The target is a DUF7668 domain-containing protein from Sphingomonadales.

Target sequence: MAEKDDAEHPIPLEWRPLLTNVAAAFVEGDFGLERGIEGVAPVDAETQEWIAESIDAYGETLAPLDPTVWERSCYSWDGANNHWRLLVDLTTVAEPVSDLVLHARLSDTDPPMLTIYAVYVP

Starting antibody Fv, numbered sequentially along each chain: VH: EVQLVESGGSVVQPGRALRLSCAASGITIRDVNMYWVRQAPGKGLEWLGVIRDGSSSTYYADSVKGRFTISRDNSKNTLYLQMNSLRIEDTAVYYCAKGGSDILSPGHPMDVWGQGTTVTVSS VL: QSVLTQPRSVSGSPGQSVTISCTGTSSKIKPGNFISWYQQHPGKAPKFMIYDVNYRPSGVPDRFSGSKSGNTASLIISGLQAEDEADYYCSSLAIGRTGVFGGGTQLTVL

Backbone model:
Amino acid sequence: MAEKDDAEHPIPLEWRPLLTNVAAAFVEGDFGLERGIEGVAPVDAETQEWIAESIDAYGETLAPLDPTVWERSCYSWDGANNHWRLLVDLTTVAEPVSDLVLHARLSDTDPPMLTIYAVYVP
Amino acid sequence: EVQLVESGGSVVQPGRALRLSCAASGITIRDVNMYWVRQAPGKGLEWLGVIRDGSSSTYYADSVKGRFTISRDNSKNTLYLQMNSLRIEDTAVYYCAKGGSDILSPGHPMDVWGQGTTVTVSS
Amino acid sequence: QSVLTQPRSVSGSPGQSVTISCTGTSSKIKPGNFISWYQQHPGKAPKFMIYDVNYRPSGVPDRFSGSKSGNTASLIISGLQAEDEADYYCSSLAIGRTGVFGGGTQLTVL
Repeated sequence: MAEKDDAEHPIPLEWRPLLTNVAAAFVEGDFGLERGIEGVAPVDAETQEWIAESIDAYGETLAPLDPTVWERSCYSWDGANNHWRLLVDLTTVAEPVSDLVLHARLSDTDPPMLTIYAVYVP
Repeated sequence: EVQLVESGGSVVQPGRALRLSCAASGITIRDVNMYWVRQAPGKGLEWLGVIRDGSSSTYYADSVKGRFTISRDNSKNTLYLQMNSLRIEDTAVYYCAKGGSDILSPGHPMDVWGQGTTVTVSS
Repeated sequence: QSVLTQPRSVSGSPGQSVTISCTGTSSKIKPGNFISWYQQHPGKAPKFMIYDVNYRPSGVPDRFSGSKSGNTASLIISGLQAEDEADYYCSSLAIGRTGVFGGGTQLTVL
């Protein structure tokens, strides 16, 4: 059970496959998640454009997540908005842990829904 | 408790170099993003660059890219800004700042600032 | 030129509310998602006031709040006091960069 406190926590094992699938879709250039991922909301056009431009400006090619990204990736509870905020380090061909971060939100629902918020350098 | 103190500001001629220091106490600078920001007289704040927590990755504003270099010495808990090929428009108060470590503050909230050090580029 | 647009100045009377806007001028800026606000009194270093809508550091009064809509974020100061007279800057993430400041807003308390 994910914590609902003010602290940062490592991404739970049960959430990692979902996030790995999102990253894999981005590797294929599907920034809108148009092919669909169960448990993940579609990405609206403005956010899709922002993600694509952020990755292009970074100047490296995304790659499937290296297992070491989970060492620093984290979540925290946002009680004001009743969801978890997730920060997941992305992998590039040159960098197992890049400076690019996937920012996502996971709803406190059954089943939970992941929403992609941004990809950026923090 | 956390304090940042800049130093090294002076009057220099165009084309010269200058290195600024930012001594930190109450925090380990390796563990947080560290920023440089400047403010020209009578003007607004200008974001200059960042050195990332836990790594040596650096990112710079276009206005200083290629001329300025950010580094840190973790053993001295000190951040540096090396400024080369100084121009009159680099005249400013230079601040160092630390980023927050709270996940609820993604992006670049600069939560503690130094008092600034003044650089004047004049012939 | 700044890609975050703020009004040059705003004013208000003690006890009133003022709003300072911060609008991205490019699709490469999303201030409503990554906004932070800073207060600067003359001759002093900037002070971090607000992240996002309601994330205030300890010591910042709750009369300071934020809002966001589309590509615009706002700093709202209620119960205006004389010491609130200062310059206010928004900052946000920019694509291909890690940060940018708005041009600043001078708040005068009359």

All structures and changes in binding described here are computed predictions, not measurements.

The first design makes the replacement light S27->D in CDR-L1, where the serine grazes target E49, W50 and E53. Predicted binding is weaker, so the starting antibody remains the parent. The variant cannot be placed reliably on the target, but a carboxylate beside two glutamates would plausibly be repelled.

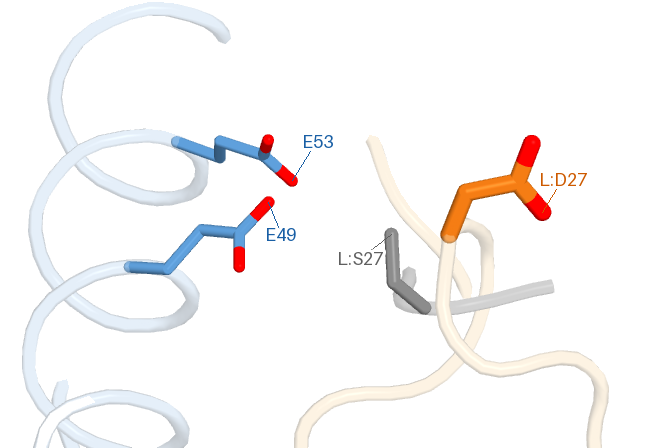
Light S27->D overlaid on the parent's pose near target E49 and E53, with the old side chain gray, the new one orange and target residues blue. In every panel, a dashed line is a polar contact in that particular model; the text follows the consensus of the predictions, so the two can differ.

Heavy L104->F changes a CDR-H3 leucine that rests against target S76 and hydrogen-bonds through its backbone to target R85. Predicted affinity rises sharply, and this design becomes the parent. The phenylalanine lies against target Y75, S76, R85, L86, L87 and H103. Its broad ring probably covers this strand surface more fully than leucine can, outweighing a lost hydrogen bond between light Y55 and target D78.

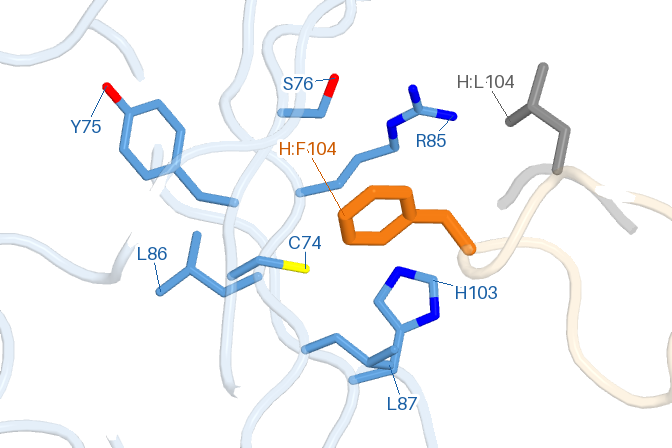
Heavy L104->F in the new pose, among target C74, Y75, S76, R85, L86, L87 and H103.

Heavy S55->R + heavy F104->P alters a CDR-H2 serine at the edge of target D99, along with the ring covering the strands. The design underperforms badly in silico and is dropped. No dependable pose emerges. Proline removes the ring and constrains the backbone, a likely cost, though the arginine's share is unknown.

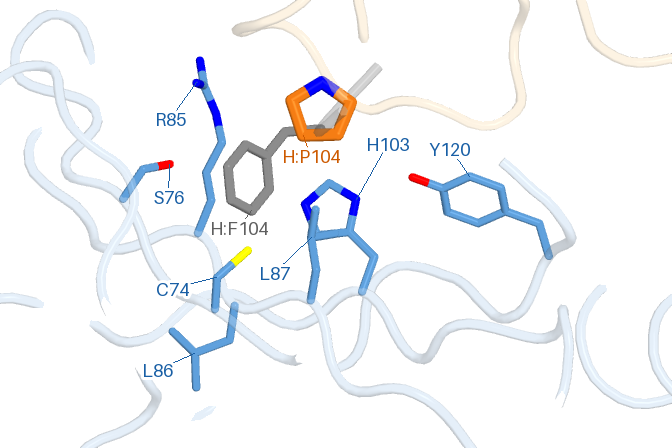
Heavy F104->P, with target S76, R85, L87, H103 and their neighbours.

Next comes heavy Y59->F + heavy F104->Q + light K28->H. In the parent, heavy Y59 hydrogen-bonds to target D99, heavy F104 covers the strands, and light K28 leans on target E53. Predicted binding is much weaker, and the parent stays. The new geometry is uncertain. Losing the tyrosine hydroxyl and trading an aromatic ring for a polar amide could both contribute.

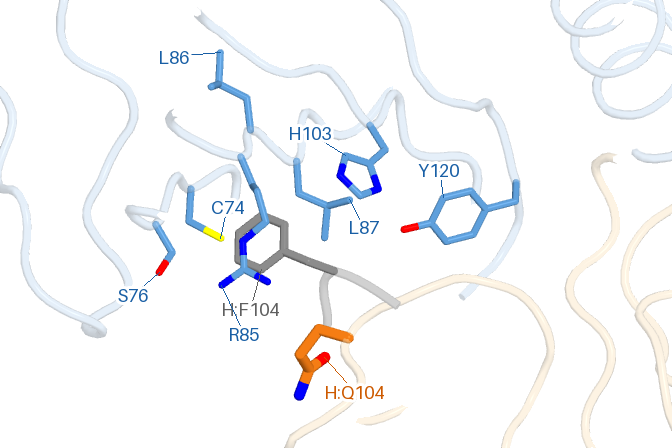
Heavy F104->Q overlaid on the parent's pose, near target S76, R85, L87 and H103.

Heavy R52->E + light K28->S removes two positive charges. The CDR-H2 arginine forms a salt bridge with target D99 and a hydrogen bond to the target P122 backbone, but sits near target R72; the lysine touches target E53. Predicted affinity is essentially unchanged, and the parent is kept. Neither new residue holds a contact, and heavy S57 and Y59 let go of target D99. New hydrogen bonds, from the heavy I103 backbone to target Y120 and from light D52 to target Y117, may compensate.

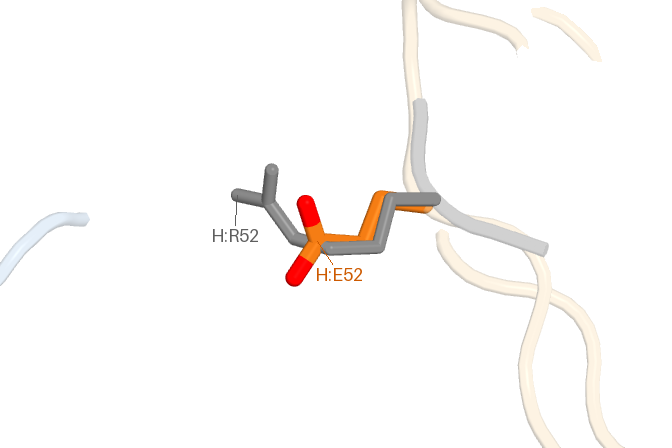
Heavy R52->E in the new pose, with no target residue close enough to draw.

Heavy F104->S + light K28->L replaces the ring on the target strands and the lysine against target E53. The modelled interface deteriorates severely, and both replacements are discarded. The serine offers only a backbone hydrogen bond to target R85, the leucine skims target W50 and E53, and heavy P106 leaves target Y120. New contacts from heavy S55 and I103 apparently cannot make up for this. The missing ring is the likeliest cause, although it is not tested alone.

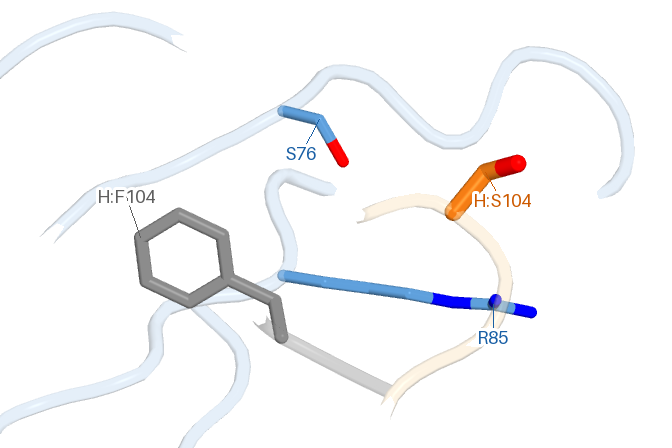
Heavy F104->S in the new pose, beside target S76 and R85.

On its own, light K28->D reverses the charge of the residue lying against target E53. This is expected to hurt binding and is not kept. The aspartate finds no lasting contact. Since serine here is tolerated in one combination, acid near acid may matter more than the absence of lysine.

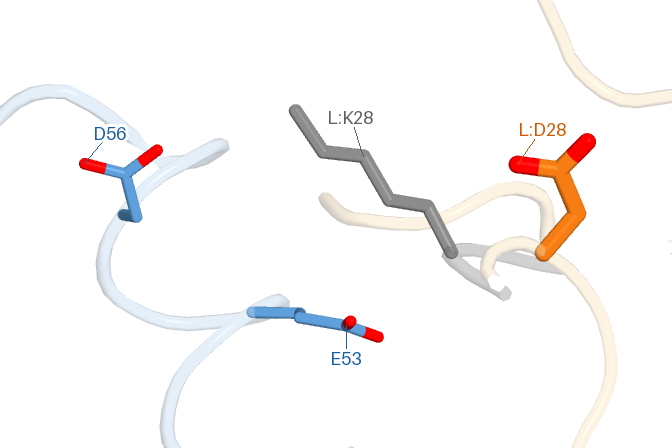
Light K28->D near target E53 and D56.

Heavy R52->K swaps one base for another where arginine engages target D99 and the target P122 backbone. Predicted affinity falls, so arginine stays. Lysine still touches target D99 and remains near the positive target R72, but makes neither the salt bridge nor the hydrogen bond; heavy F104 also loses target H103. Lysine seems to pay for a positive charge without arginine's benefits, a cost that glutamate would avoid.

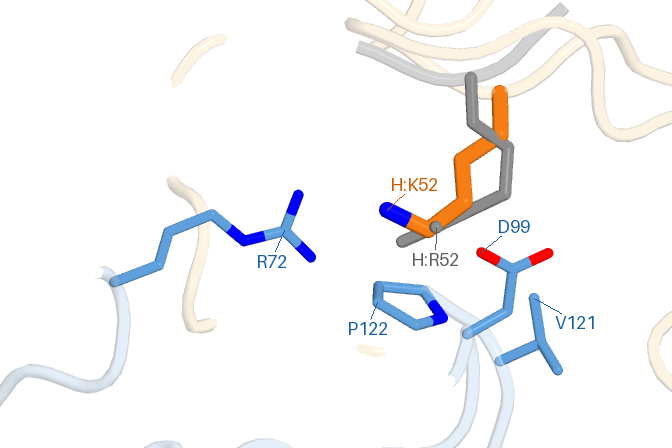
Heavy R52->K among target R72, D99, V121 and P122.

In CDR-H3, heavy P106->S replaces a proline nestled against target Y117 and Y120. Predicted binding is far weaker, and the parent is unchanged. Without a trustworthy pose the reason is tentative: proline may both shape the loop and offer a nonpolar face to the tyrosines.

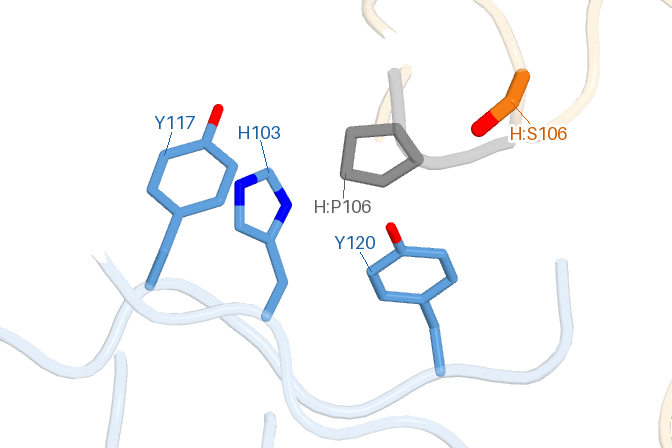
Heavy P106->S overlaid on the parent's pose, near target H103, Y117 and Y120.

Heavy I103->F + light R97->Q involves both CDR3 loops. The isoleucine touches target E8 and L87, while the arginine lies along target Y58 and hydrogen-bonds to its backbone. In silico the design underperforms by a wide margin and is set aside. The phenylalanine engages target E8 but not L87, the glutamine bonds to the backbone of target S54 and V121, and heavy R52 loses its bond to target P122. The losses may outweigh the new bonds, but neither replacement can be singled out.

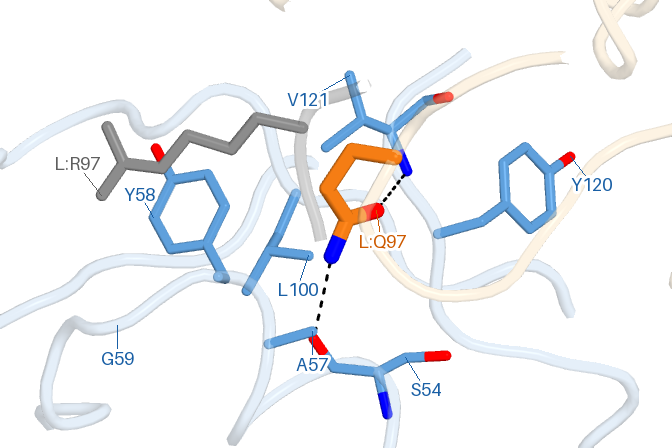
Light R97->Q, with target S54, A57, Y58, V121 and nearby residues.

Heavy R52->V + light L93->F changes the arginine that holds target D99 and P122, and a CDR-L3 leucine against target Y120. Predicted affinity falls steeply; neither is carried forward. The pose shifts, valine has no stable partner, and phenylalanine only brushes target V121. Heavy S57 and Y59 release target D99, as in the heavy R52->E design, but here without new contacts elsewhere, which may explain the difference.

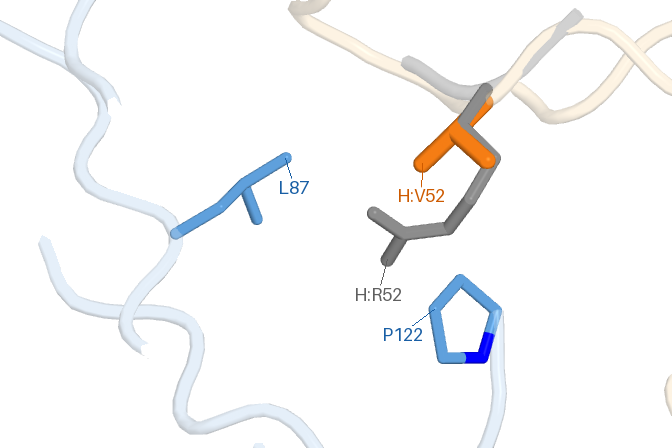
Heavy R52->V in the new pose, with target L87 and P122.

The next design is heavy S55->K + heavy S101->I + light K30->R. Heavy S55 scarcely reaches target D99, heavy S101 has no regular partner, and light K30 pairs with target E49 while resting on target W50. The modelled interface improves, and all three enter the parent. Heavy K55 forms a salt bridge with target D99 and a hydrogen bond to the target S98 backbone, despite nearby target R72. Heavy I101 stays unengaged, and light R30 keeps target W50 without the salt bridge. The lysine's bonds are a plausible source of the gain, but are not isolated.

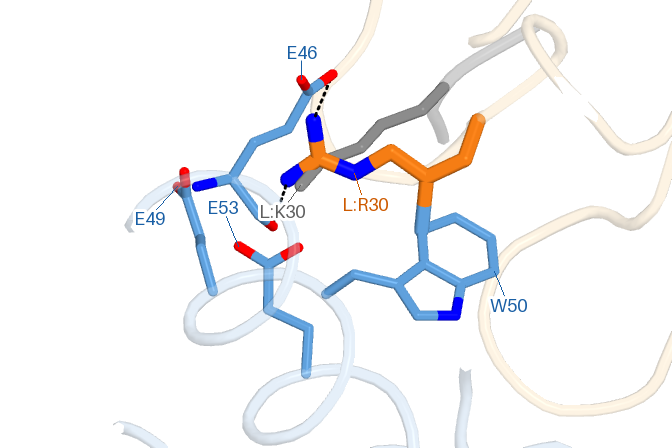
Light K30->R beside target E46, E49, W50 and E53.

Heavy K55->Q + heavy D102->G replaces residues that form salt bridges with target D99 and R85, respectively. The pair is expected to hurt binding and is rejected. Glutamine hydrogen-bonds to target R72 instead, glycine holds no contact, and light L93 slips off target Y120. Losing the charge pairs probably matters, and glycine may also loosen CDR-H3.

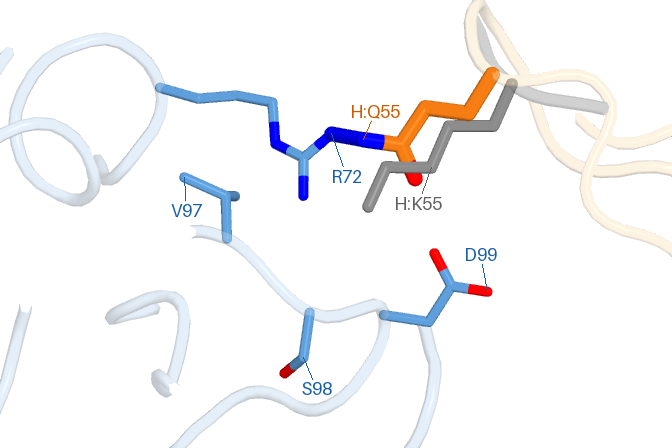
Heavy K55->Q near target R72, V97, S98 and D99.

Light I29->V + light Y55->K concerns two marginal contacts: the CDR-L1 isoleucine with target W50, and the CDR-L2 tyrosine with target D78 and N81. This design outperforms the parent in silico and takes its place. Valine still only grazes target W50, while lysine sits near the like-charged target R85. These contacts do not explain the gain.

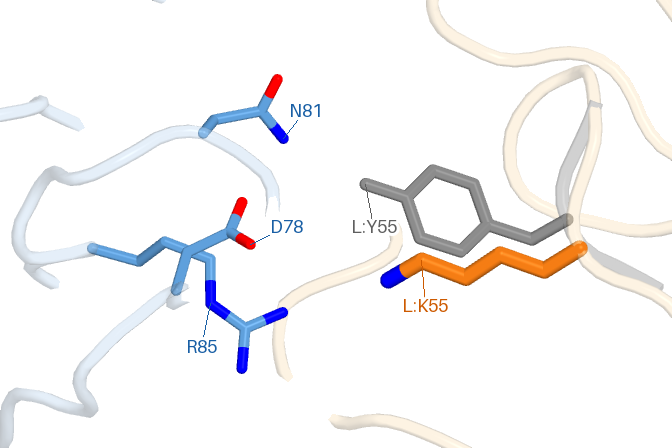
Light Y55->K near target D78, N81 and R85.

Heavy D53->R + heavy P106->S changes an aspartate now just within reach of target R72 and the proline against target Y120. The modelled interface deteriorates greatly, so the parent stands. Arginine finds no steady partner, while serine touches target Y120 and hydrogen-bonds to it. Given the result for serine alone, that bond seems a poor substitute for the proline ring.

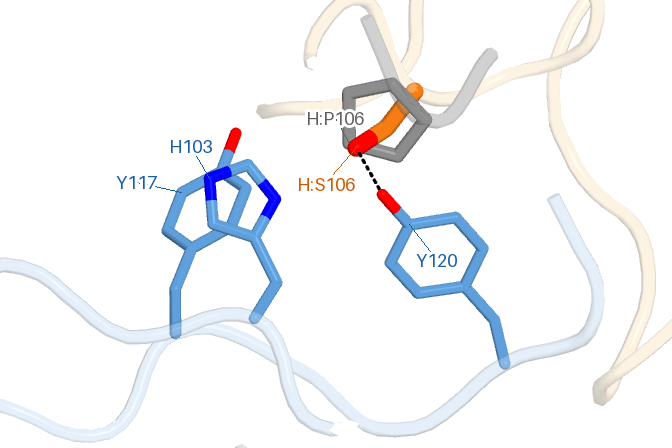
Heavy P106->S beside target H103, Y117 and Y120.

In heavy I103->F + light K28->D + light N33->L, the isoleucine contacts target E8 and L87, the lysine skims target W50, and the asparagine lies against target Y117 with a backbone hydrogen bond. Predicted binding is weaker, and the parent is retained. Leucine preserves the target Y117 contacts, but phenylalanine again misses target L87 and aspartate sits near target E53. Either of those could contribute, in line with earlier designs.

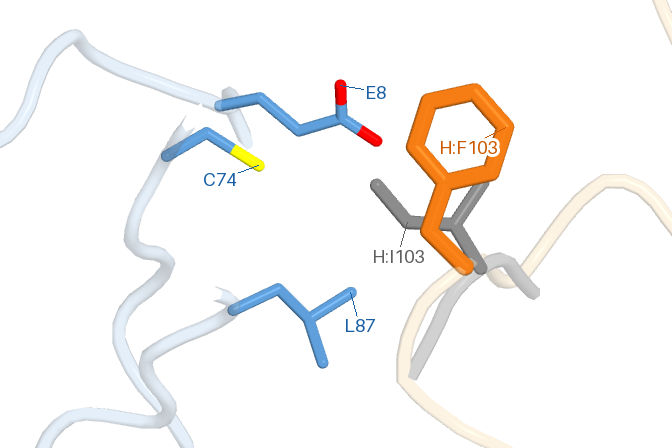
Heavy I103->F near target E8, C74 and L87.

The best design carries heavy S55->K + heavy S101->I + heavy L104->F + light I29->V + light K30->R + light Y55->K. Its predicted binding is far stronger than the starting antibody's, and its interface is modelled with confidence.

Final sequence: VH: EVQLVESGGSVVQPGRALRLSCAASGITIRDVNMYWVRQAPGKGLEWLGVIRDGKSSTYYADSVKGRFTISRDNSKNTLYLQMNSLRIEDTAVYYCAKGGIDIFSPGHPMDVWGQGTTVTVSS VL: QSVLTQPRSVSGSPGQSVTISCTGTSSKVRPGNFISWYQQHPGKAPKFMIYDVNKRPSGVPDRFSGSKSGNTASLIISGLQAEDEADYYCSSLAIGRTGVFGGGTQLTVL

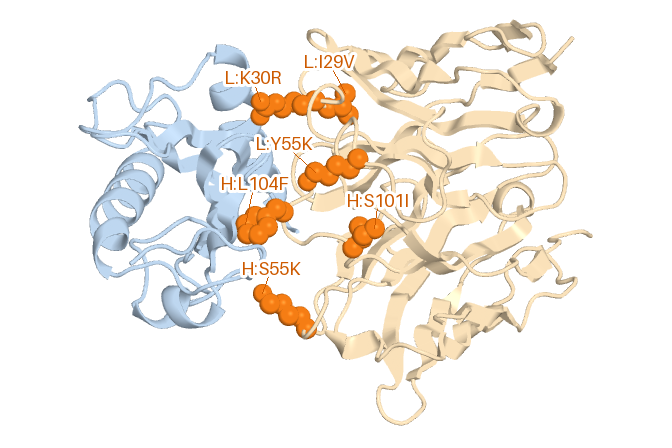
The final complex, with the target pale blue, the binder pale orange and side chains that differ from the start as orange spheres.

Above all, the predictions favor phenylalanine at heavy 104, spread over the target strands around Y75, L87 and H103, and proline at heavy 106 against target Y120. Less directly, they support isoleucine at heavy 103 and an acid at heavy 102 facing target R85. Around target D99 they favor heavy R52 and K55 for salt bridges, with the hydroxyls of heavy S57 and Y59 for hydrogen bonds, although one design gives up the arginine at no net cost. In the final model, light R30, N33, F34 and L93 cover the aromatic patch of target W50, Y117 and Y120.

The predictions argue against acids at light 27 and 28 beside the target's acidic helix, lysine at heavy 52, and serine at heavy 106. On the evidence of combined replacements only, they also disfavor polar residues or proline at heavy 104, and phenylalanine at heavy 103.